Swapping side chains on a minibinder for a bacterial protein

The target was a bacterial carboxypeptidase regulatory-like domain-containing protein.

Target sequence: MSTLLQQAPFFLLLLLFWQSPALGLTLSGVVIDDEETVAGVEIMLTDASNNVVLDSLYTNRKGAFRFSVKPGIFNIGAFKDEYAVNWSRGVAVKDTDISIRIEFTPKAFAEDPLSVSDDCE

Starting binder: SYFVYSARGSNGNEYAIILNDDDDYDLYEVEKDGDDETLILITTIKAKNFKRFADLAREAQKLIEDYEKRKQ

Every structure and change in binding described here was predicted by computation, not measured.

1. The first mutant combined A7→T and F53→M. The binder's A7, on its first strand, rested on target N50, while F53, on its helix, lay against target M44 and F79. The mutant was predicted to bind tighter than the start and became the running best. T7 hydrogen-bonded to target N50 and N51, and M53 touched target E42 and F79. The new bonds may have helped, though neither swap was tested alone.

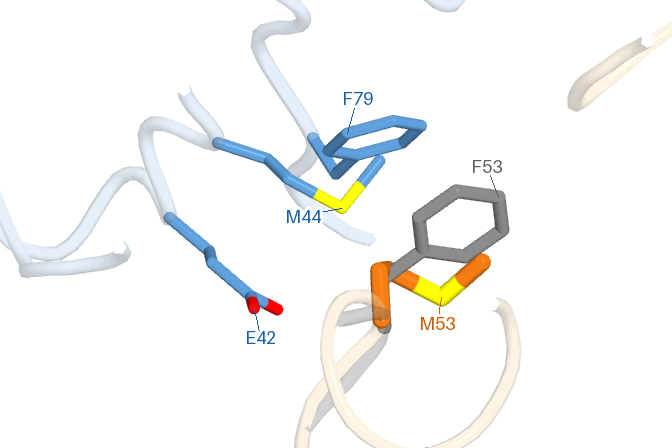
F53→M beside target E42, M44 and F79, with the old side chain gray, the new one orange and target residues blue. Dashes in these pictures mark polar contacts in a single prediction; the description keeps to bonds found in a majority of the models.

2. Next came E37→N, R52→T, A57→M and R58→V. E37 had no steady partner; the others touched target Y58, M44 and V53, respectively. The modelled interface was likely worse than the running best's. M57 reached target V53 and W87, but binder Y5 and Q61 lost hydrogen bonds, perhaps displaced by the extra bulk.

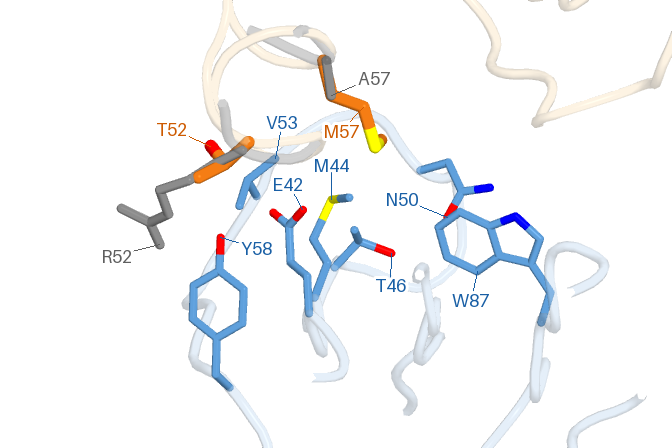
A57→M and R52→T near target E42, M44, V53 and W87.

3. M53→F and A54→S changed residues whose backbones bonded to target E42, beside target F79 and M44. With these swaps, predicted affinity fell. F53 regained target M44, and S54 added hydrogen bonds to target E42 and S56, which may not have repaid the cost of taking its hydroxyl out of water.

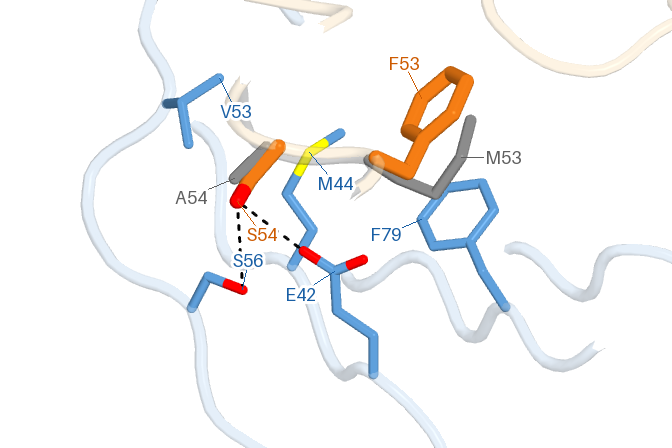
A54→S and M53→F near target E42, M44, S56 and F79.

4. L19→Q, R52→E, A57→Q and R58→E replaced a residue grazing target K107 and others touching target Y58, M44 and V53. Introducing them sharply decreased predicted affinity. No reliable binding pose emerged; possibly the polar replacements suited the greasy M44 and V53 poorly.

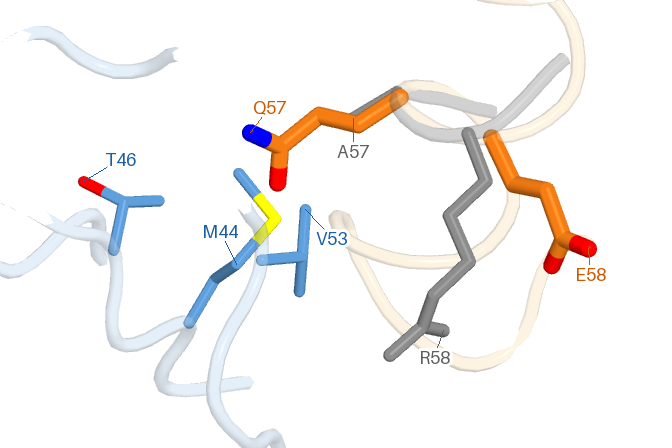
A57→Q and R58→E overlaid on the earlier pose, near target M44, T46 and V53.

5. V4→A and K51→L followed. V4 bonded through its backbone to target W87, and K51 brushed target E42 and Y58. The pair appeared to impair modelled binding. A4 kept the backbone bond, but binder M53 stopped leaning on target E42. Alanine favors strands less than valine does, which may have mattered.

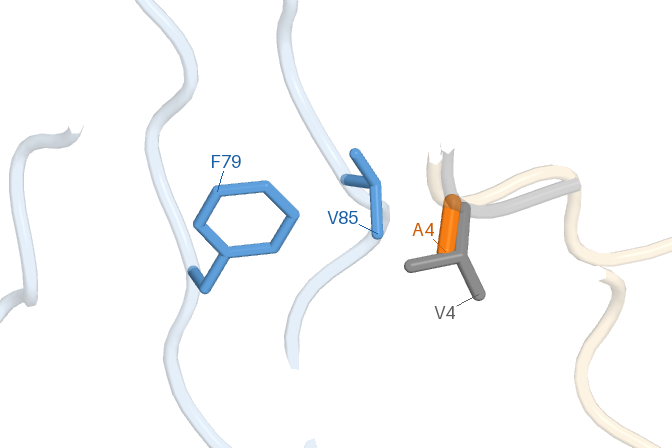
V4→A near target F79 and V85.

6. Y2→D and R52→K altered a ring lying on target V85 and K107 and a loop residue against target Y58. Computationally, this mutant bound comparably to the running best, which was retained. K52 kept that contact while D2 found no steady partner, suggesting that Y2 contributed little at this stage.

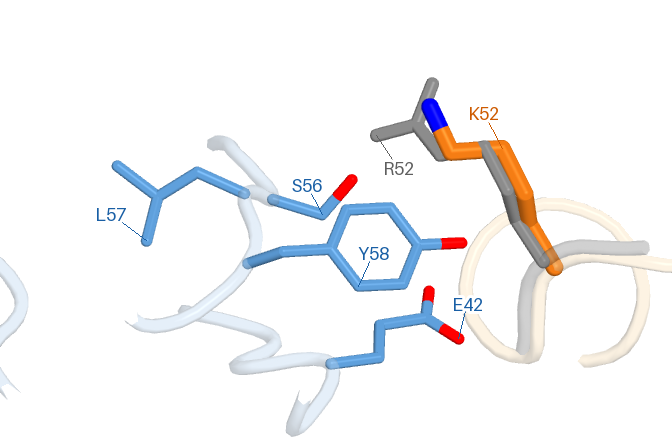
R52→K near target E42, S56, L57 and Y58.

7. R52→Y and R58→I replaced arginines touching target Y58 and V53. Versus the running best, the mutant was predicted to bind far more weakly. Both new side chains kept the same partners, so the contacts did not explain the drop.

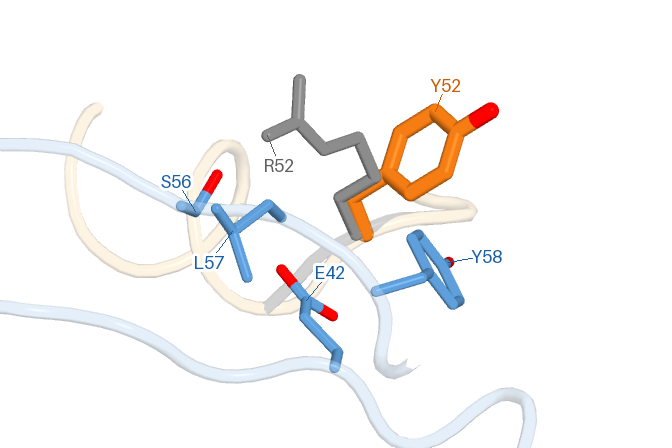
R52→Y near target E42, S56, L57 and Y58.

8. M53→F returned, now with Q61→E. M53 touched target E42 and F79, and Q61 bonded to the backbone of target N51. The modelled interface was likely better, making this the running best. The binder shifted: F53 covered target M44 and F79, E61 bonded to the backbone of target V53, and binder Y5 and S6 engaged target N51. Since M53→F had also appeared in a losing mutant, E61 and the shift plausibly mattered.

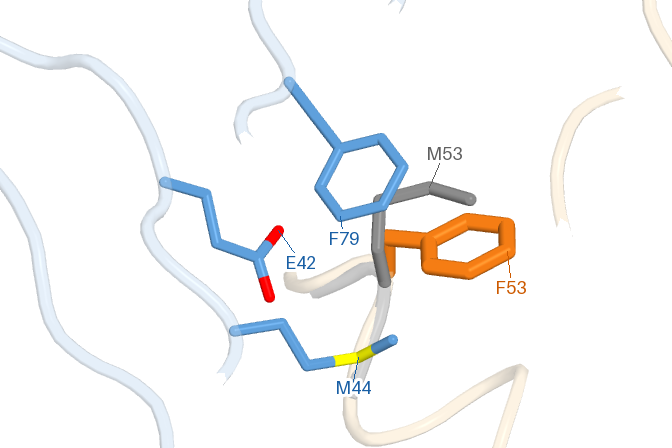
M53→F near target E42, M44 and F79.

9. This mutant carried F3→Y, Y5→Q, Y28→L and A54→Y. F3 skimmed target R89, Y5 nestled against target M44, N51 and W87, Y28 had no steady partner, and A54 sat on target M44. Predicted affinity fell steeply. Y3 bonded to target R89, but Q5 kept only target W87, and Y54 moved onto target V53, D55 and S56. Uncovering M44 was a likely cost.

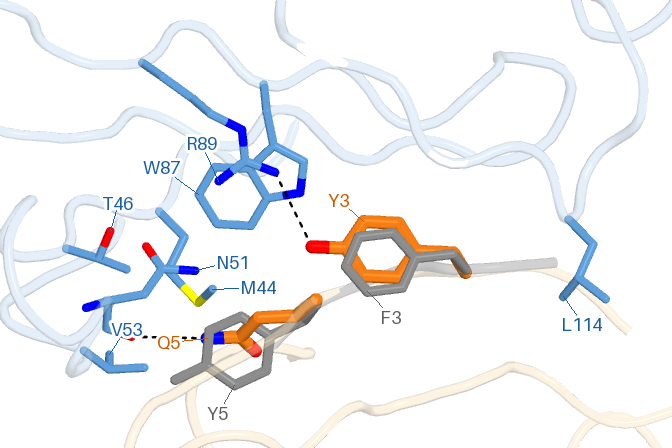
Y5→Q and F3→Y near target M44, N51, W87 and R89.

10. T7→V, R8→K, R52→S and E59→Y came together. T7 and R8 bonded to the backbone of target N50, R52 touched target Y58, and E59 had no lasting contact. Introducing them increased predicted affinity, and all were carried into the running best. V7 settled on target V52, K8 preserved the backbone pairing, S52 made only glancing contact, and Y59 stayed unengaged. The hydrophobic meeting of valines may have supplied the gain.

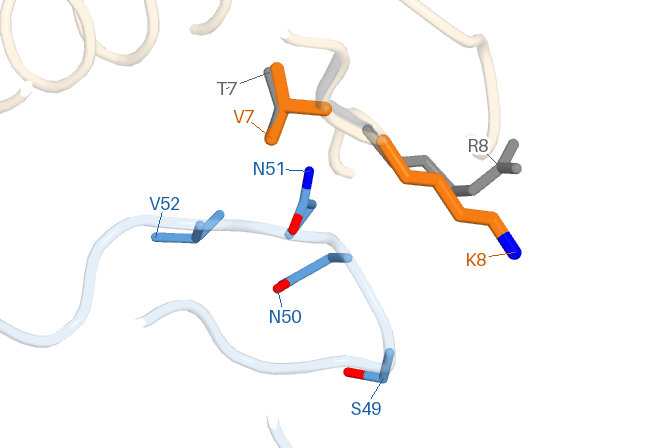
T7→V and R8→K near target S49, N50, N51 and V52.

11. Y2→F, K8→F, F53→E and A54→S changed residues holding target V85, N50 and the patch of E42, M44 and F79. They appeared to impair modelled binding severely. The binder could not be placed with confidence, but a glutamate at 53 would probably have been unwelcome on a greasy patch beside the target's acidic E42.

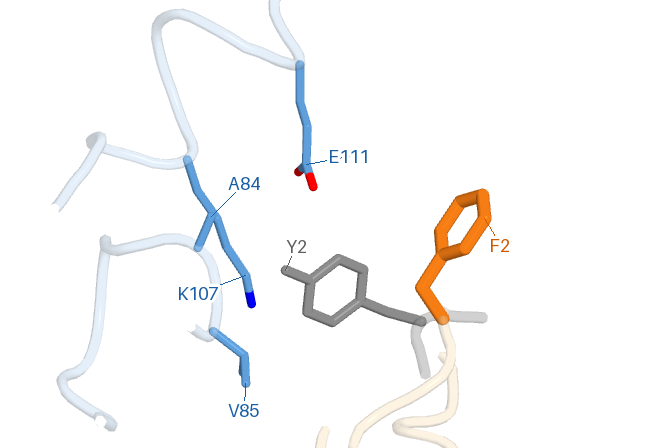
Y2→F overlaid on the earlier pose, near target A84, V85 and K107.

12. F3→M and F53→H replaced one ring grazing target R89 and another covering target M44 and F79. Computationally, the mutant compared very unfavorably with the running best. M3 found no steady partner, H53 gained a bond to target E42 but left M44, and binder Y5 lost target N51. The polar bond seemed a poor substitute for hydrophobic packing.

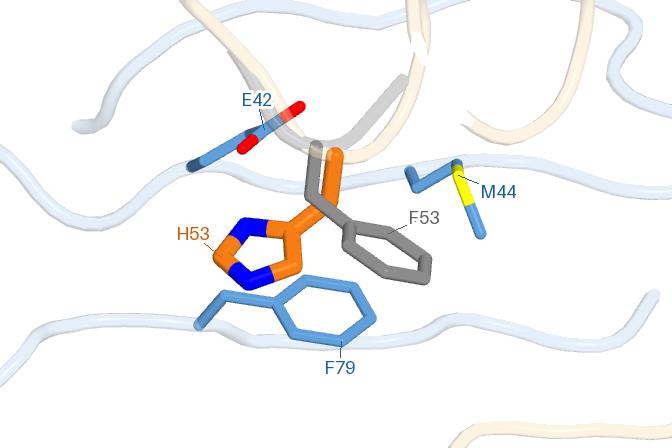
F53→H near target E42, M44 and F79.

13. Y2→R, V4→E, V7→E and F53→Y altered side chains resting on target V85, F79, V52 and M44. The mutant was predicted to bind far more weakly than the running best. Its pose was uncertain; charges along a strand facing hydrophobic residues were a plausible cause.

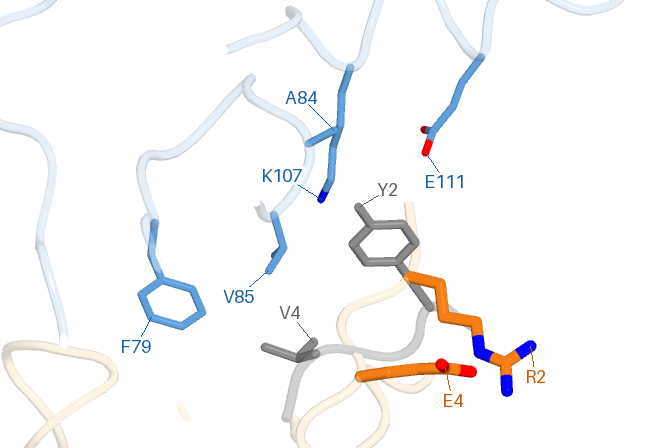
Y2→R and V4→E overlaid on the earlier pose, near target F79, V85 and K107.

14. Next were S6→N, K8→Y, S52→I and F53→K. S6 and K8 made backbone bonds to target N51 and N50, S52 brushed target E42 and Y58, and F53 covered target M44 and F79. The modelled interface was likely much worse. The backbone bonds survived and I52 leaned on target E42, but K53 left target M44, and binder Y2 and V4 lost packing, probably loosening the hydrophobic grip.

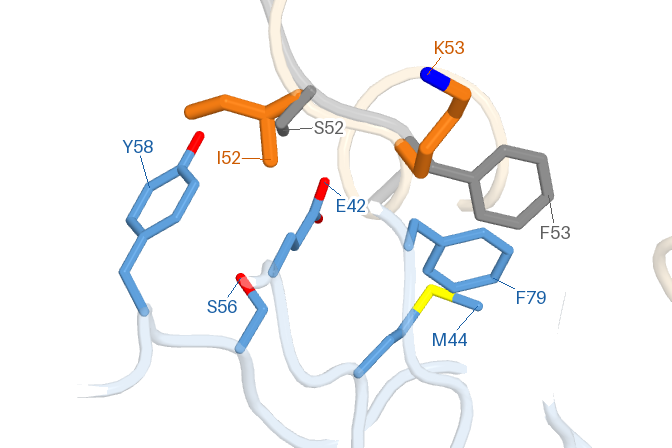
F53→K and S52→I near target E42, M44, Y58 and F79.

15. S6→F, S52→K, F53→Y and E61→D revisited three of those sites, plus E61, which held target V52 and V53. With them, predicted affinity plunged. F6 kept its backbone bond and K52 bonded to target S56, but Y53 lost target M44 and the shorter D61 hardly reached its partners. Either loss could have been responsible.

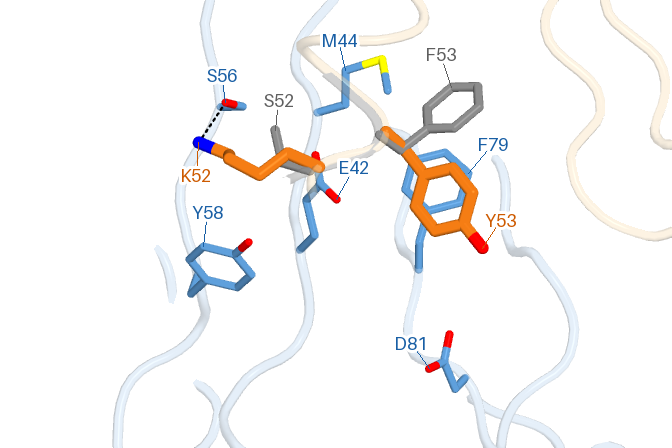
F53→Y and S52→K near target E42, M44, S56 and F79.

16. K8→Q and E61→F changed residues bonded to the target backbone at N50 and V53. Introducing them greatly decreased predicted affinity. The pose moved, Q8 switched to target N51, and binder Y5 lost target M44 and N51. F61 lay on target N51 and V53 but could not supply glutamate's hydrogen bond, which may have anchored the earlier arrangement.

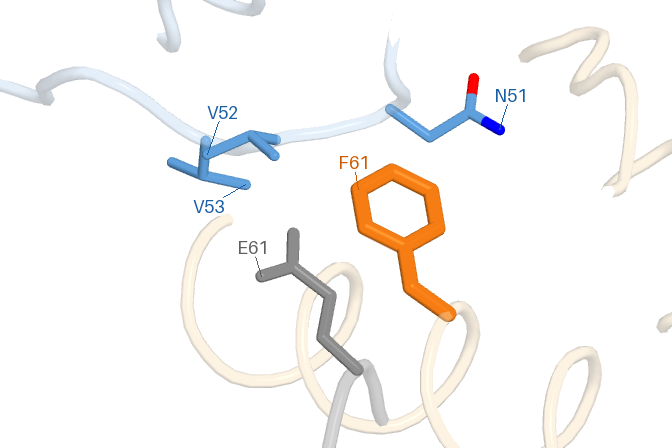
E61→F near target N51, V52 and V53.

17. Y5→H and A54→L replaced residues that both touched target M44. They appeared to impair modelled binding badly. H5 kept tyrosine's partners, whereas L54 left M44 for target V53 and S56, and binder Y2 and V7 lost their contacts. As with Y54 earlier, the side chain was probably too large.

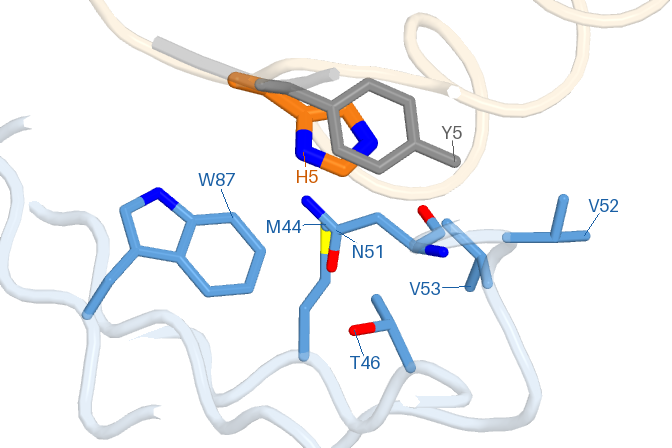
Y5→H near target M44, N51 and W87.

18. V7→P and S52→K changed the valine on target V52 and the serine skimming target E42 and Y58. Computationally, the mutant bound less favorably than the running best. K52 engaged target S56 and Y58, but P7 only grazed target N50 and N51. Proline gave up the V52 contact and, lacking a backbone NH, may have disturbed the strand.

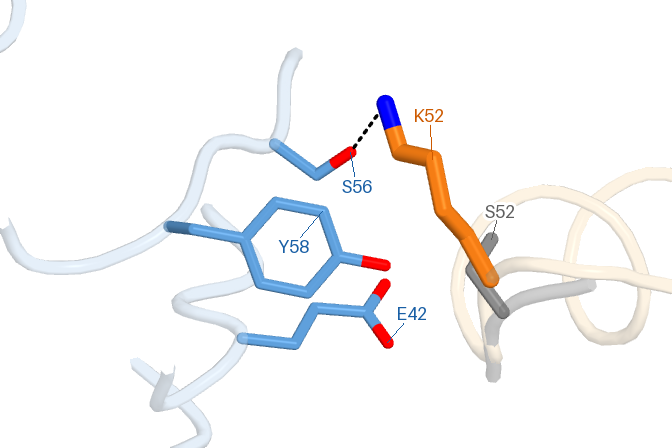
S52→K near target E42, S56 and Y58.

19. V4→F and S6→N altered residues with backbone bonds to target W87 and N51; V4 also touched target F79. The mutant was predicted to bind far more weakly. N6 kept its bond, but F4 lost both the bond and the packing, and binder Y2 came off target V85. The ring likely pried the strand away.

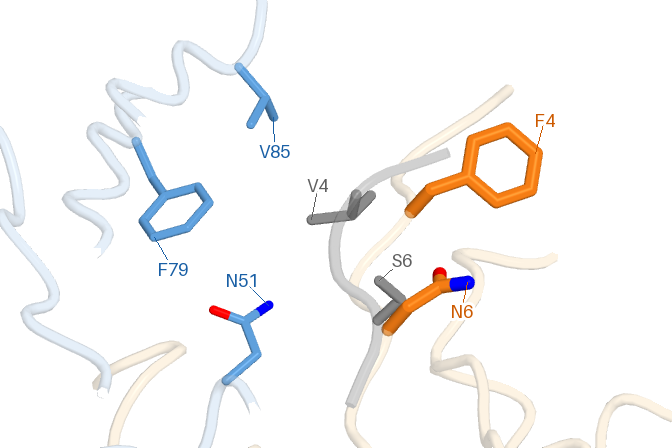
V4→F and S6→N near target N51, F79 and V85.

The best design overall was mutant 10, predicted to bind far better than the start. Its net changes were A7→V, R8→K, R52→S, E59→Y and Q61→E.

Final binder: SYFVYSVKGSNGNEYAIILNDDDDYDLYEVEKDGDDETLILITTIKAKNFKSFADLARYAEKLIEDYEKRKQ

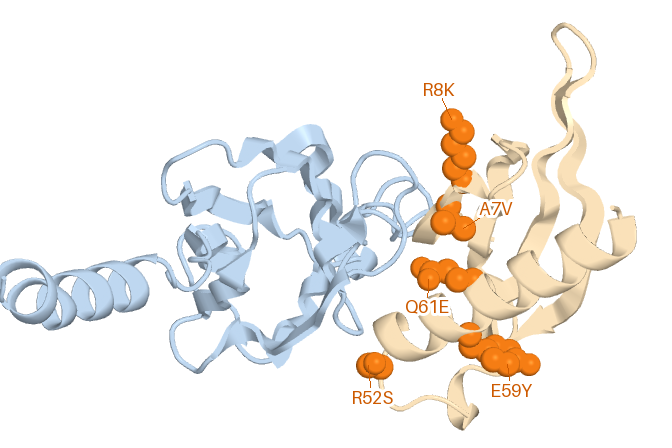
The final complex, with the target pale blue, the binder pale orange and side chains that differ from the start as orange spheres.

The predictions favored a binder that gripped with both its first strand and its helix, although swaps always came in groups, so each preference is an inference. On the strand, positions 4, 6 and 8 made backbone bonds to target W87, N51 and N50. Valines at 4 and 7 suited target F79 and V52, while Y5 spanned target M44, N51 and W87, and Y2 rested on target V85.

On the helix, the predictions favored phenylalanine at 53 over target M44 and F79, with methionine also workable, and small alanines at 54 and 57 against that same M44. They also favored keeping R58 on target V53, and a glutamate at 61 long enough to bond to that residue's backbone. They disfavored bulk at 4, 54 or 57, polar or charged groups at 53, acids at 4 or 7, and proline at 7. Extra hydrogen bonds at the rim did not rescue mutants that gave up the central hydrophobic contacts.